Target, altered inheritance of mitochondria protein 41 from Glomeraceae (possibly one domain of it): MTIIYATRRFSTTSISEETKLSLFTRLKSEIKDGMKRKDQLKLNVVRGILSDITYASKSTSQTTTDGVPTDQEIYATINRAIKRRQESISRFSQAGRNDLVENEQSELNILVSYLPEQMSDNEIEIEVKKFIKKFDISGMKGSKDFSRIMKEIKIDSSKAPRKLVADTVKKVLSDMNK

Starting design, a 66-residue minibinder: LMYYIFRMTFEKAQSPKAAYAFFLKQRKIYKENIKNASSEEQARNFRRFLRIAEEFIEEAKEKISQ

In silico complex, binder last:
């Protein structure tokens, strides 16, 4: 009963740690899954993320408290990787290099899949209309409402870029002016 | 985010026909990714990507038929 119970106590401790799973732990699990499935594309992307995180943690005193990167630090790394690939896609598209566009897009798909669920343009528009309707007490005329709406609207910037939200607000206000 | 990326890709494409071919390939990839997803959250993301790709497929068709 001694050795087996010690192993089961480790399993119970693992359950507690599992309920606090970080994105970092998930990414390490993705390495294991990619090796099992021989998914080289996933392995390249995830290993790149982990390498970038390791490099950032060695740069300055701004490291994680216990040497484990936070989800926010990992999201920042993923967003930088997305931006670089988006720029490459733009250049390769204009050059007619569809083979390179497809390669960059394949990596981009994996990177974006680790972010929180992103809102669609329709979902952003629905939320924008809800907020505008909710604050429609004084009538909705004039460009000054844009600034007030942008300050008060509560859309998670990790789920929808602020530029996209701003463009949607401008569209909805324009539609309301006929 | 993916809609914004696809918008830029569509506008930078050499032709509506080139964009159409690209988005058809993405649709095929996302259908496979949904089947092979490691979690329900990842499957939901790929289902969203699929819906977005289908919107751009239809837009490209309209441009081609002009």
């Amino acid at each position: 009963m001694t050795i087996i119970y010690a192993t089961r106590r480790f399993s119970t401790t693992s359950i507690s740690e599992e309920t606090k799973l970080s994105l970092f732990t998930r990414l390490k699990s993705e390495i294991k899954d990619g090796m099992k499935r021989k998914d080289q594309l996933k392995l390249n992307v995830v290993r790149g993320i982990l390498s970038d995180i390791t490099y950032a943690s060695k740069s300055t005193s701004q490291t994680t408290t216990d040497g484990v990167p936070t989800d926010q630090e990992i999201y920042a790394t993923i967003n930088r990787a997305i931006k670089r690939r988006q720029e490459s896609i733009s250049r390769f598209s204009q050059a007619g290099r569809n083979d390179l566009v497809e390669n960059e897009q394949s990596e981009l798909n994996i990177l974006v899949s680790y972010l929180p669920e992103q809102m669609s343009d329709n979902e952003i528009e629905i939320e924008v209309k809800k907020f505008i309707k909710k604050f429609d007490i004084s009538g909705m005329k004039g460009s000054k409402d844009f600034s007030r709406i942008m300050k008060e609207i509560k859309i998670d910037s990790s789920k929808a870029p602020r530029k996209l939200v701003a463009d949607t607000v401008k569209k909805v206000l324009s539609d309301m002016n006929k | 985010l993916m809609y914004y990326i696809f918008r830029m890709t569509f506008e930078k494409a050499q032709s509506p026909k080139a964009a159409y071919a690209f988005f058809l390939k993405q649709r095929k990839i996302y259908k496979e990714n949904i089947k092979n997803a490691s979690s329900e959250e990842q499957a939901r993301n790929f289902r969203r990507f699929l819906r977005i790709a289908e919107e751009f497929i239809e837009e490209a068709k309209e441009k081609i038929s002009q």

The site was mostly helical. On the target, the binder's helix 1 lay against I82, Q86, L108 and V112, helix 2 against V101, E102, Q105 and N109, and helix 3 against R26, V112, S113 and the loop residue E117. No binder here was made or assayed, and all structures and outcomes were computed. Every mutation was in the binder.

## Step 1: positions 5 and 6

I went to Q at position 5 and F to T at 6, both in helix 1. I5 had packed against target Q86 and L108, while F6 grazed Q105. The predicted effect on binding was unfavorable. Q5 kept only L108, T6 made no steady contact, and binder K12 and Q14 lost their packing. Reduced hydrophobic surface was a plausible cause, though the mutations were not separated.

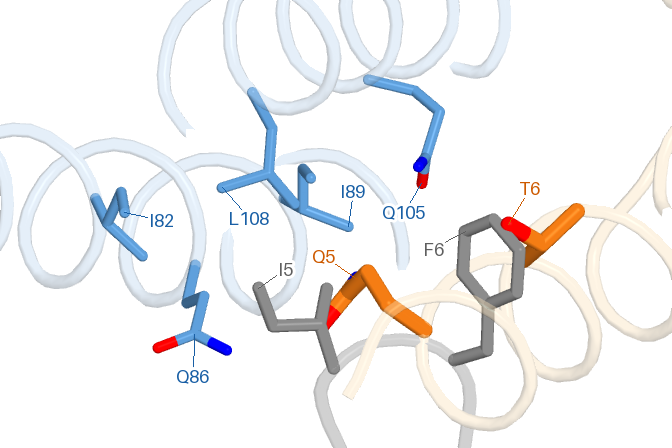
I to Q at 5 and F to T at 6 near target Q86, Q105 and L108, with old side chains gray, new ones orange and target residues blue. Only one of the repeated predictions is pictured each time, with dashes for its possible hydrogen bonds; the text counts only contacts that most of the models share.

## Step 2: position 1

L went to Q at position 1, where the N-terminal leucine had rested on target I82 and P161. The modeled complex suggested essentially unchanged binding, and L1 stayed. Q1 kept P161 but not I82, and binder Q26 stopped packing on target Q105. The chain end was probably flexible enough to tolerate a polar residue.

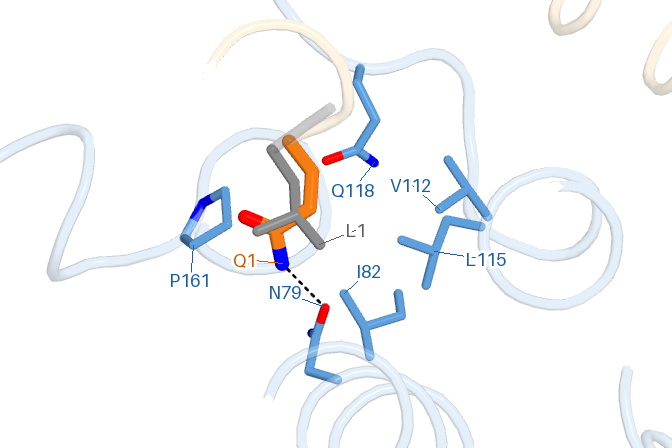
L to Q at 1, near target I82 and P161.

## Step 3: positions 25, 39 and 49

The mutations were K to I at position 25, S to K at 39 and F to P at 49. K25 had formed a salt bridge with target E102, loop residue S39 had no stable partner, and F49 lay on target V112. Against the working design, the predicted hold was far looser. No reliable bound arrangement emerged. The lost charge pair or a proline disrupting helix 3 could have been responsible.

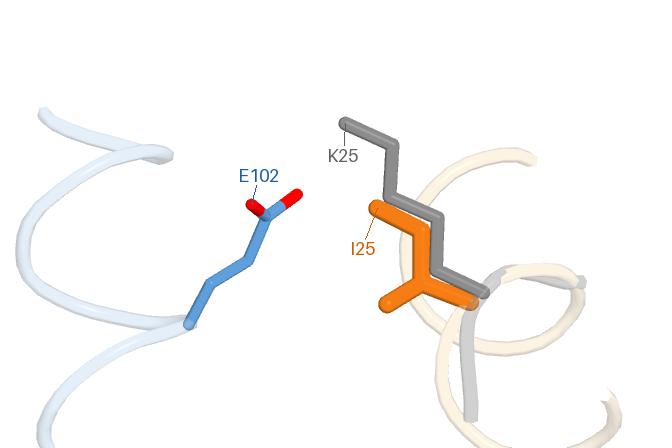
K to I at 25 beside target E102, with the variant laid onto the earlier pose.

## Step 4: position 38

S went to H at position 38, a loop serine that had hydrogen-bonded to target E30. This left the binder about as potent in the prediction, and S38 was retained. H38 instead packed against and hydrogen-bonded to target R37, apparently an even trade.

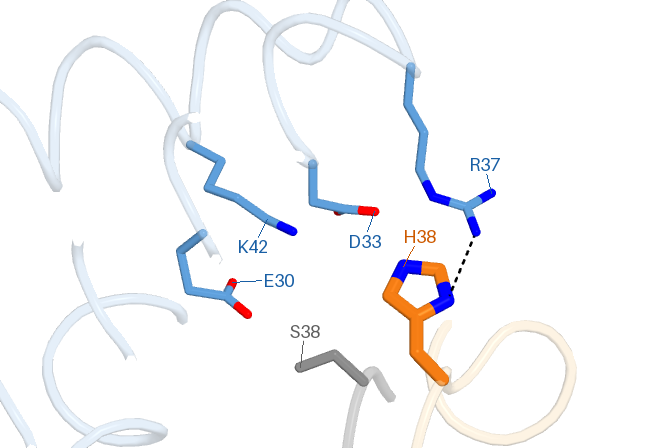
S to H at 38, near target E30 and R37.

## Step 5: position 22

F went to S at position 22 in helix 2, where the ring had covered target V101 and Q105. The computed effect on binding was unfavorable. S22 had no lasting contact, and binder K12 lost target Q94. Serine was probably too small and polar to replace the ring's packing.

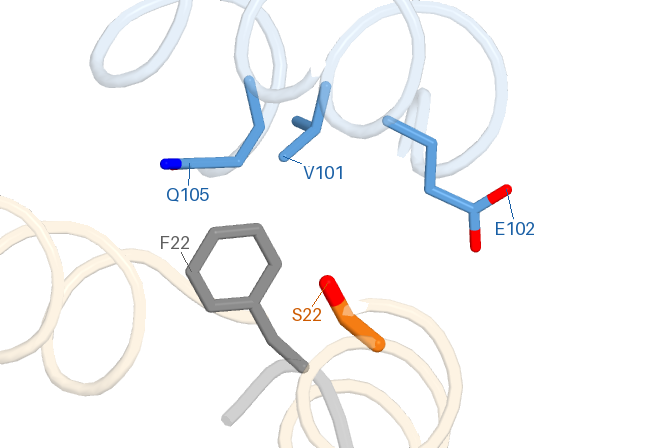
F to S at 22, near target V101 and Q105.

## Step 6: position 9

T went to Y at position 9 in helix 1, where threonine had only brushed target I89 and S93. The model suggested tighter binding, and Y9 entered the working design. Tyrosine also reached target V101, although its contacts all remained light and binder K12 and Q14 lost packing. The larger ring may have filled space better, but the contacts did not clearly explain the gain.

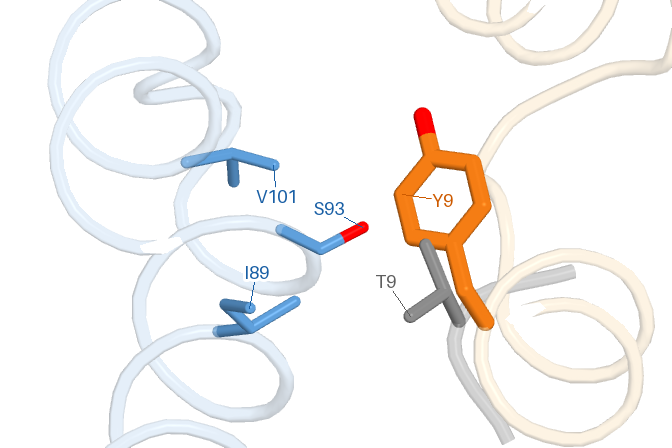
T to Y at 9, near target I89, S93 and V101.

## Step 7: glutamine at position 36

N went to Q at position 36 in helix 2, whose backbone had hydrogen-bonded to target R37. The predicted hold was neither firmer nor looser, so N36 remained. The bond persisted, presumably because it did not involve the side chain, while binder Q26 lost its packing on target Q105.

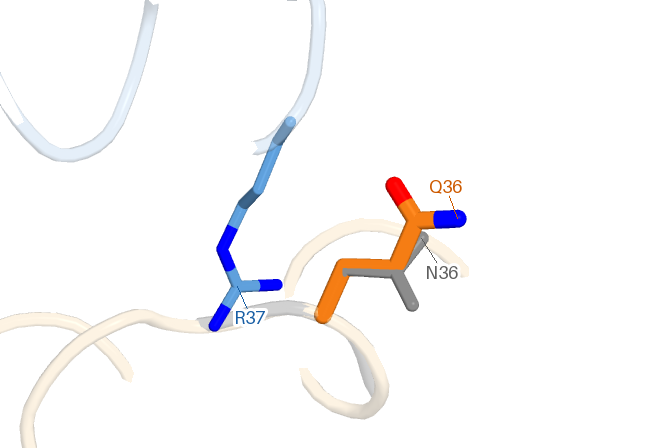
N to Q at 36, beside target R37.

## Step 8: methionine at position 36

The same N36, with its backbone bond to target R37, went to M. Predicted potency was again about the same, and the mutation was not kept. M36 preserved the bond and added packing on R37. With glutamine, this suggested that side-chain identity mattered little here.

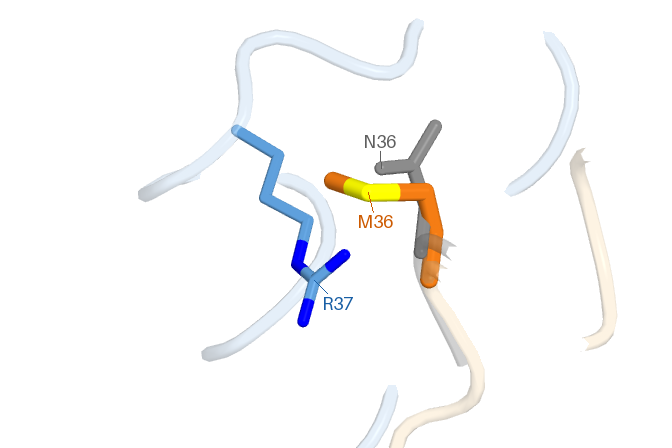
N to M at 36, beside target R37.

## Step 9: positions 1, 14 and 45

The mutations were L to N at position 1, Q to S at 14 and N to R at 45. L1 had packed on target I82, V112 and Q118, Q14 had skimmed S93, Q94 and G96, and N45 had hydrogen-bonded to the S113 backbone. The modeled effect on binding was unfavorable. N1 only grazed target S120, and S14 lost contact. R45 bonded to the target's S113 and L115 backbones but approached the like-charged R26. Lost packing or repulsion might have outweighed the added bonding.

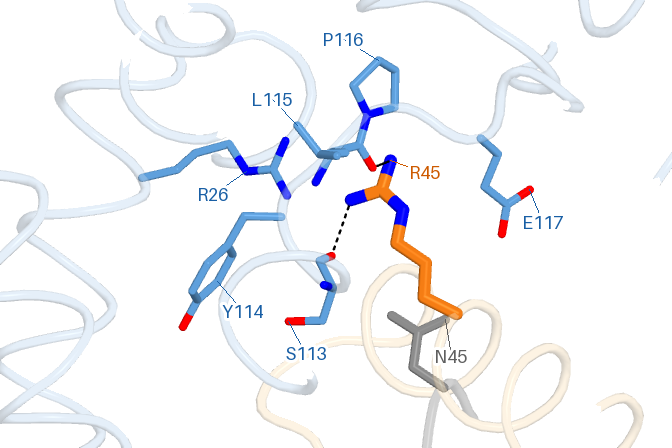
N to R at 45, near target R26, S113 and L115.

## Step 10: position 13

A went to D at position 13, at the end of helix 1, where alanine had lightly touched target S93. The modeled complex showed no real change in binding, and A13 stayed. D13 brushed target Q94, and binder Q14 gained a hydrogen bond to S93. The charge was probably tolerated because it sat at the interface's edge.

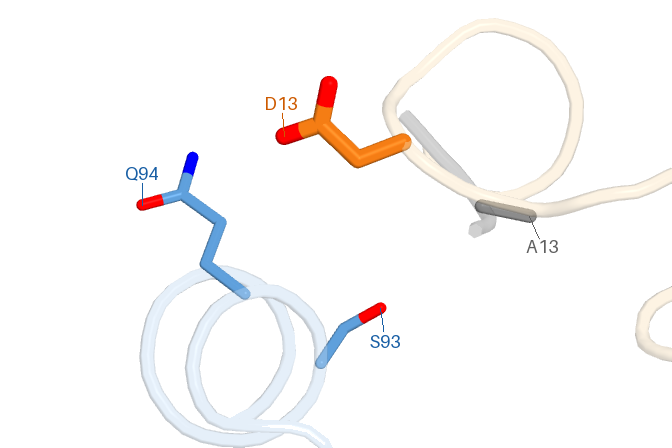
A to D at 13, near target S93 and Q94.

## Step 11: positions 6, 26 and 42

F went to N at position 6, and Q to E at both 26 and 42. F6 had grazed target Q105, Q26 had packed on Q105 and hydrogen-bonded to N109, and Q42 had bonded to S113. The computed hold was much looser than the working design's. The variant could not be placed confidently. Glutamate cannot donate hydrogen bonds as glutamine does, which may have mattered, as might losing the ring.

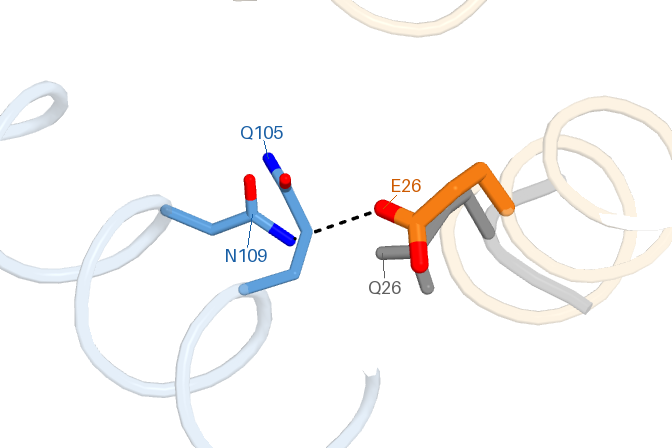
Q to E at 26, near target Q105 and N109.

## Step 12: positions 1, 6 and 48

The mutations were L to E at position 1, F to S at 6 and R to A at 48. L1 had contacted target I82, V112 and Q118, F6 had brushed Q105, and R48 had leaned on E117. Together they rendered the binder far less potent in the prediction. No dependable pose remained to interpret. Every variant lacking F6 had fared poorly, hinting at a structural role, but each had other mutations too.

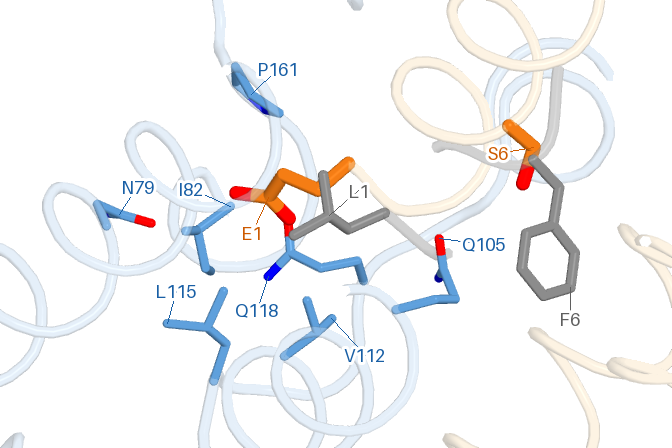
L to E at 1 and F to S at 6, near target I82, Q105 and V112.

## Step 13: positions 33 and 45

N went to Q at position 33 and N to R at 45. N33 had no regular target contact, and N45 had bonded to the target's S113 backbone. The predicted effect on binding was favorable, and both were carried forward. Q33 stayed unengaged. R45 packed on target S113 and E117 and bonded to the L115 backbone, while binder R48 lost its E117 packing. Arginine's reach plausibly suited this loop, though it was never tested alone and had accompanied a loss in step 9.

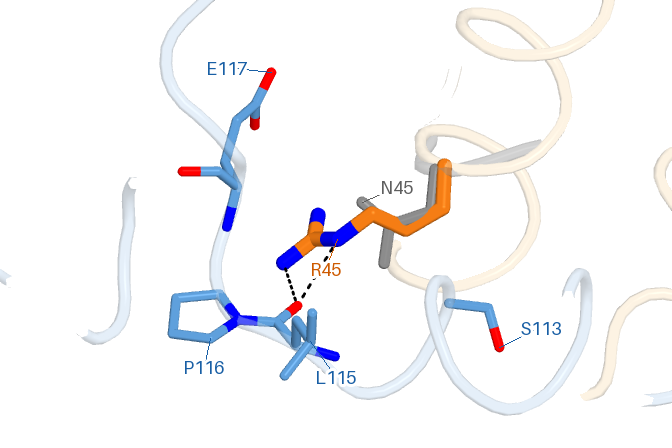
N to R at 45, near target S113, L115 and E117.

## Step 14: position 5

I went to P at position 5, where isoleucine had sat against target Q86 and L108. The model suggested far looser binding. It found no trustworthy pose. Proline lacks a backbone NH and probably distorted helix 1, besides removing isoleucine's packing.

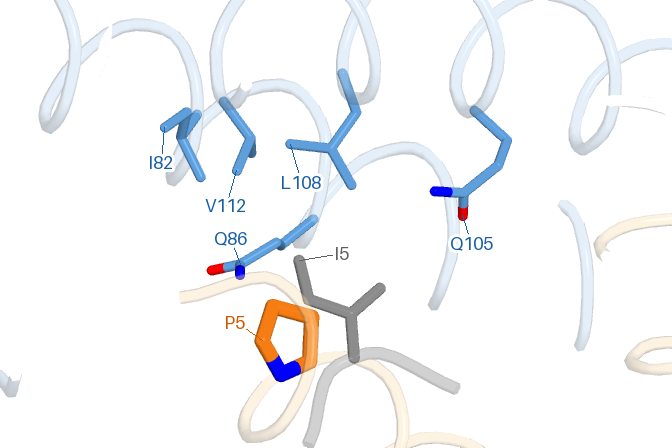
I to P at 5, near target Q86 and L108.

## Step 15: positions 3 and 49

Y went to P at position 3 and F to L at 49. Y3 had just reached target D121, and F49 had covered V112 and S113. Against the working design, the predicted hold was much weaker. The binder's placement became uncertain. Proline might have disturbed helix 1, or leucine might have filled the ring's space poorly.

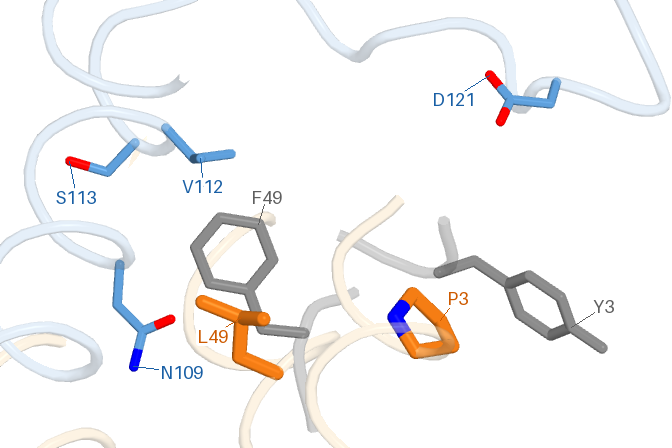
F to L at 49 and Y to P at 3, near target V112, S113 and D121.

## Step 16: positions 44, 45 and 49

In helix 3, R went to D at position 44, R to N at 45 and F to H at 49. R44 had formed a salt bridge with target E117, R45 had engaged S113, L115 and E117, and F49 had packed on V112 and S113. The binder came out far less potent in the prediction. D44 lost contact, N45 kept only S113, and H49 merely grazed V112. Contacts around target N109 rearranged, and binder N36 lost its bond to R37. Reversed charge near E117 and thinner packing were both plausible causes.

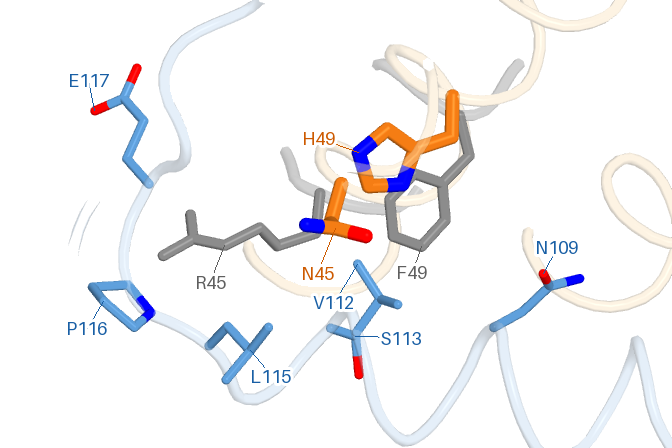
R to N at 45 and F to H at 49, near target V112, S113 and E117.

## Step 17: positions 13, 14 and 40

The mutations were A to L at position 13, Q to F at 14 and E to L at 40. A13 had brushed target S93, Q14 had skimmed S93 through G96, and E40 had no steady partner. The computed effect on binding was favorable, and all were kept. L13 packed on target S90, F14 lightly touched S93 and V101, and L40 stayed unengaged. Binder Y9 gained packing and a hydrogen bond with target Q105, while F22 lost V101 and R45 neared the like-charged R26. Added hydrophobic bulk may have seated helix 1 better, but no mutation was isolated.

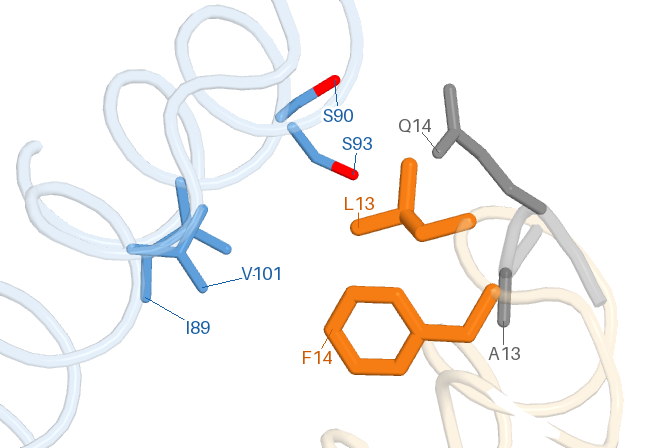
Q to F at 14 and A to L at 13 near target S90, S93 and V101, with the old binder laid onto the new pose.

## What the predictions favored

The best design combined the mutations of steps 6, 13 and 17: LMYYIFRMYFEKLFSPKAAYAFFLKQRKIYKEQIKNASSLEQARRFRRFLRIAEEFIEEAKEKISQ

Its predicted binding was far better than the start's, with a confidently modeled interface.

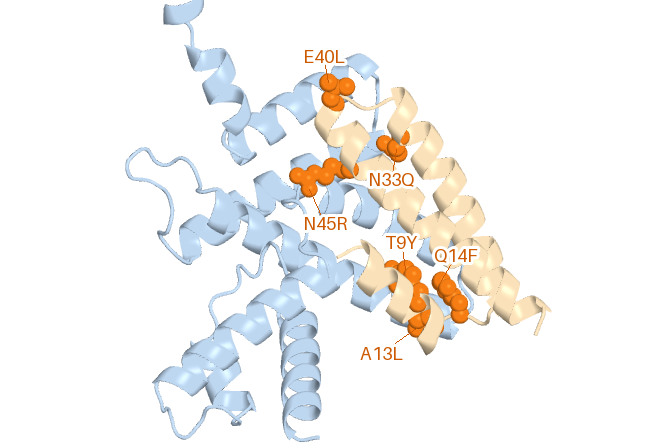
The final complex, with the target pale blue, the binder pale orange and side chains that differ from the start as orange spheres.

The predictions favored bulky, largely hydrophobic side chains against the target's helices: binder I5 on L108, Y9 on I89 and Q105, L13 on S90, F22 on Q105, and F49 on V112 and S113. Single mutations supported the aromatics at 9 and 22 most directly.

Around this packing, the favored design matched charges, pairing binder K25, E41 and R44 with target E102, R26 and E117. Binder Q26 and Y30 hydrogen-bonded to target N109, Q42 to S113 and R26, and R45 to the L115 backbone. None of these binder positions was tested alone, and 30 and 41 were never varied.

Positions 1, 36 and 38 tolerated the single mutations tried. The predictions argued against proline in the helices and a small polar residue at 22, and, less certainly, against replacing F6 or F49 or putting acidic residues at 26, 42 or 44.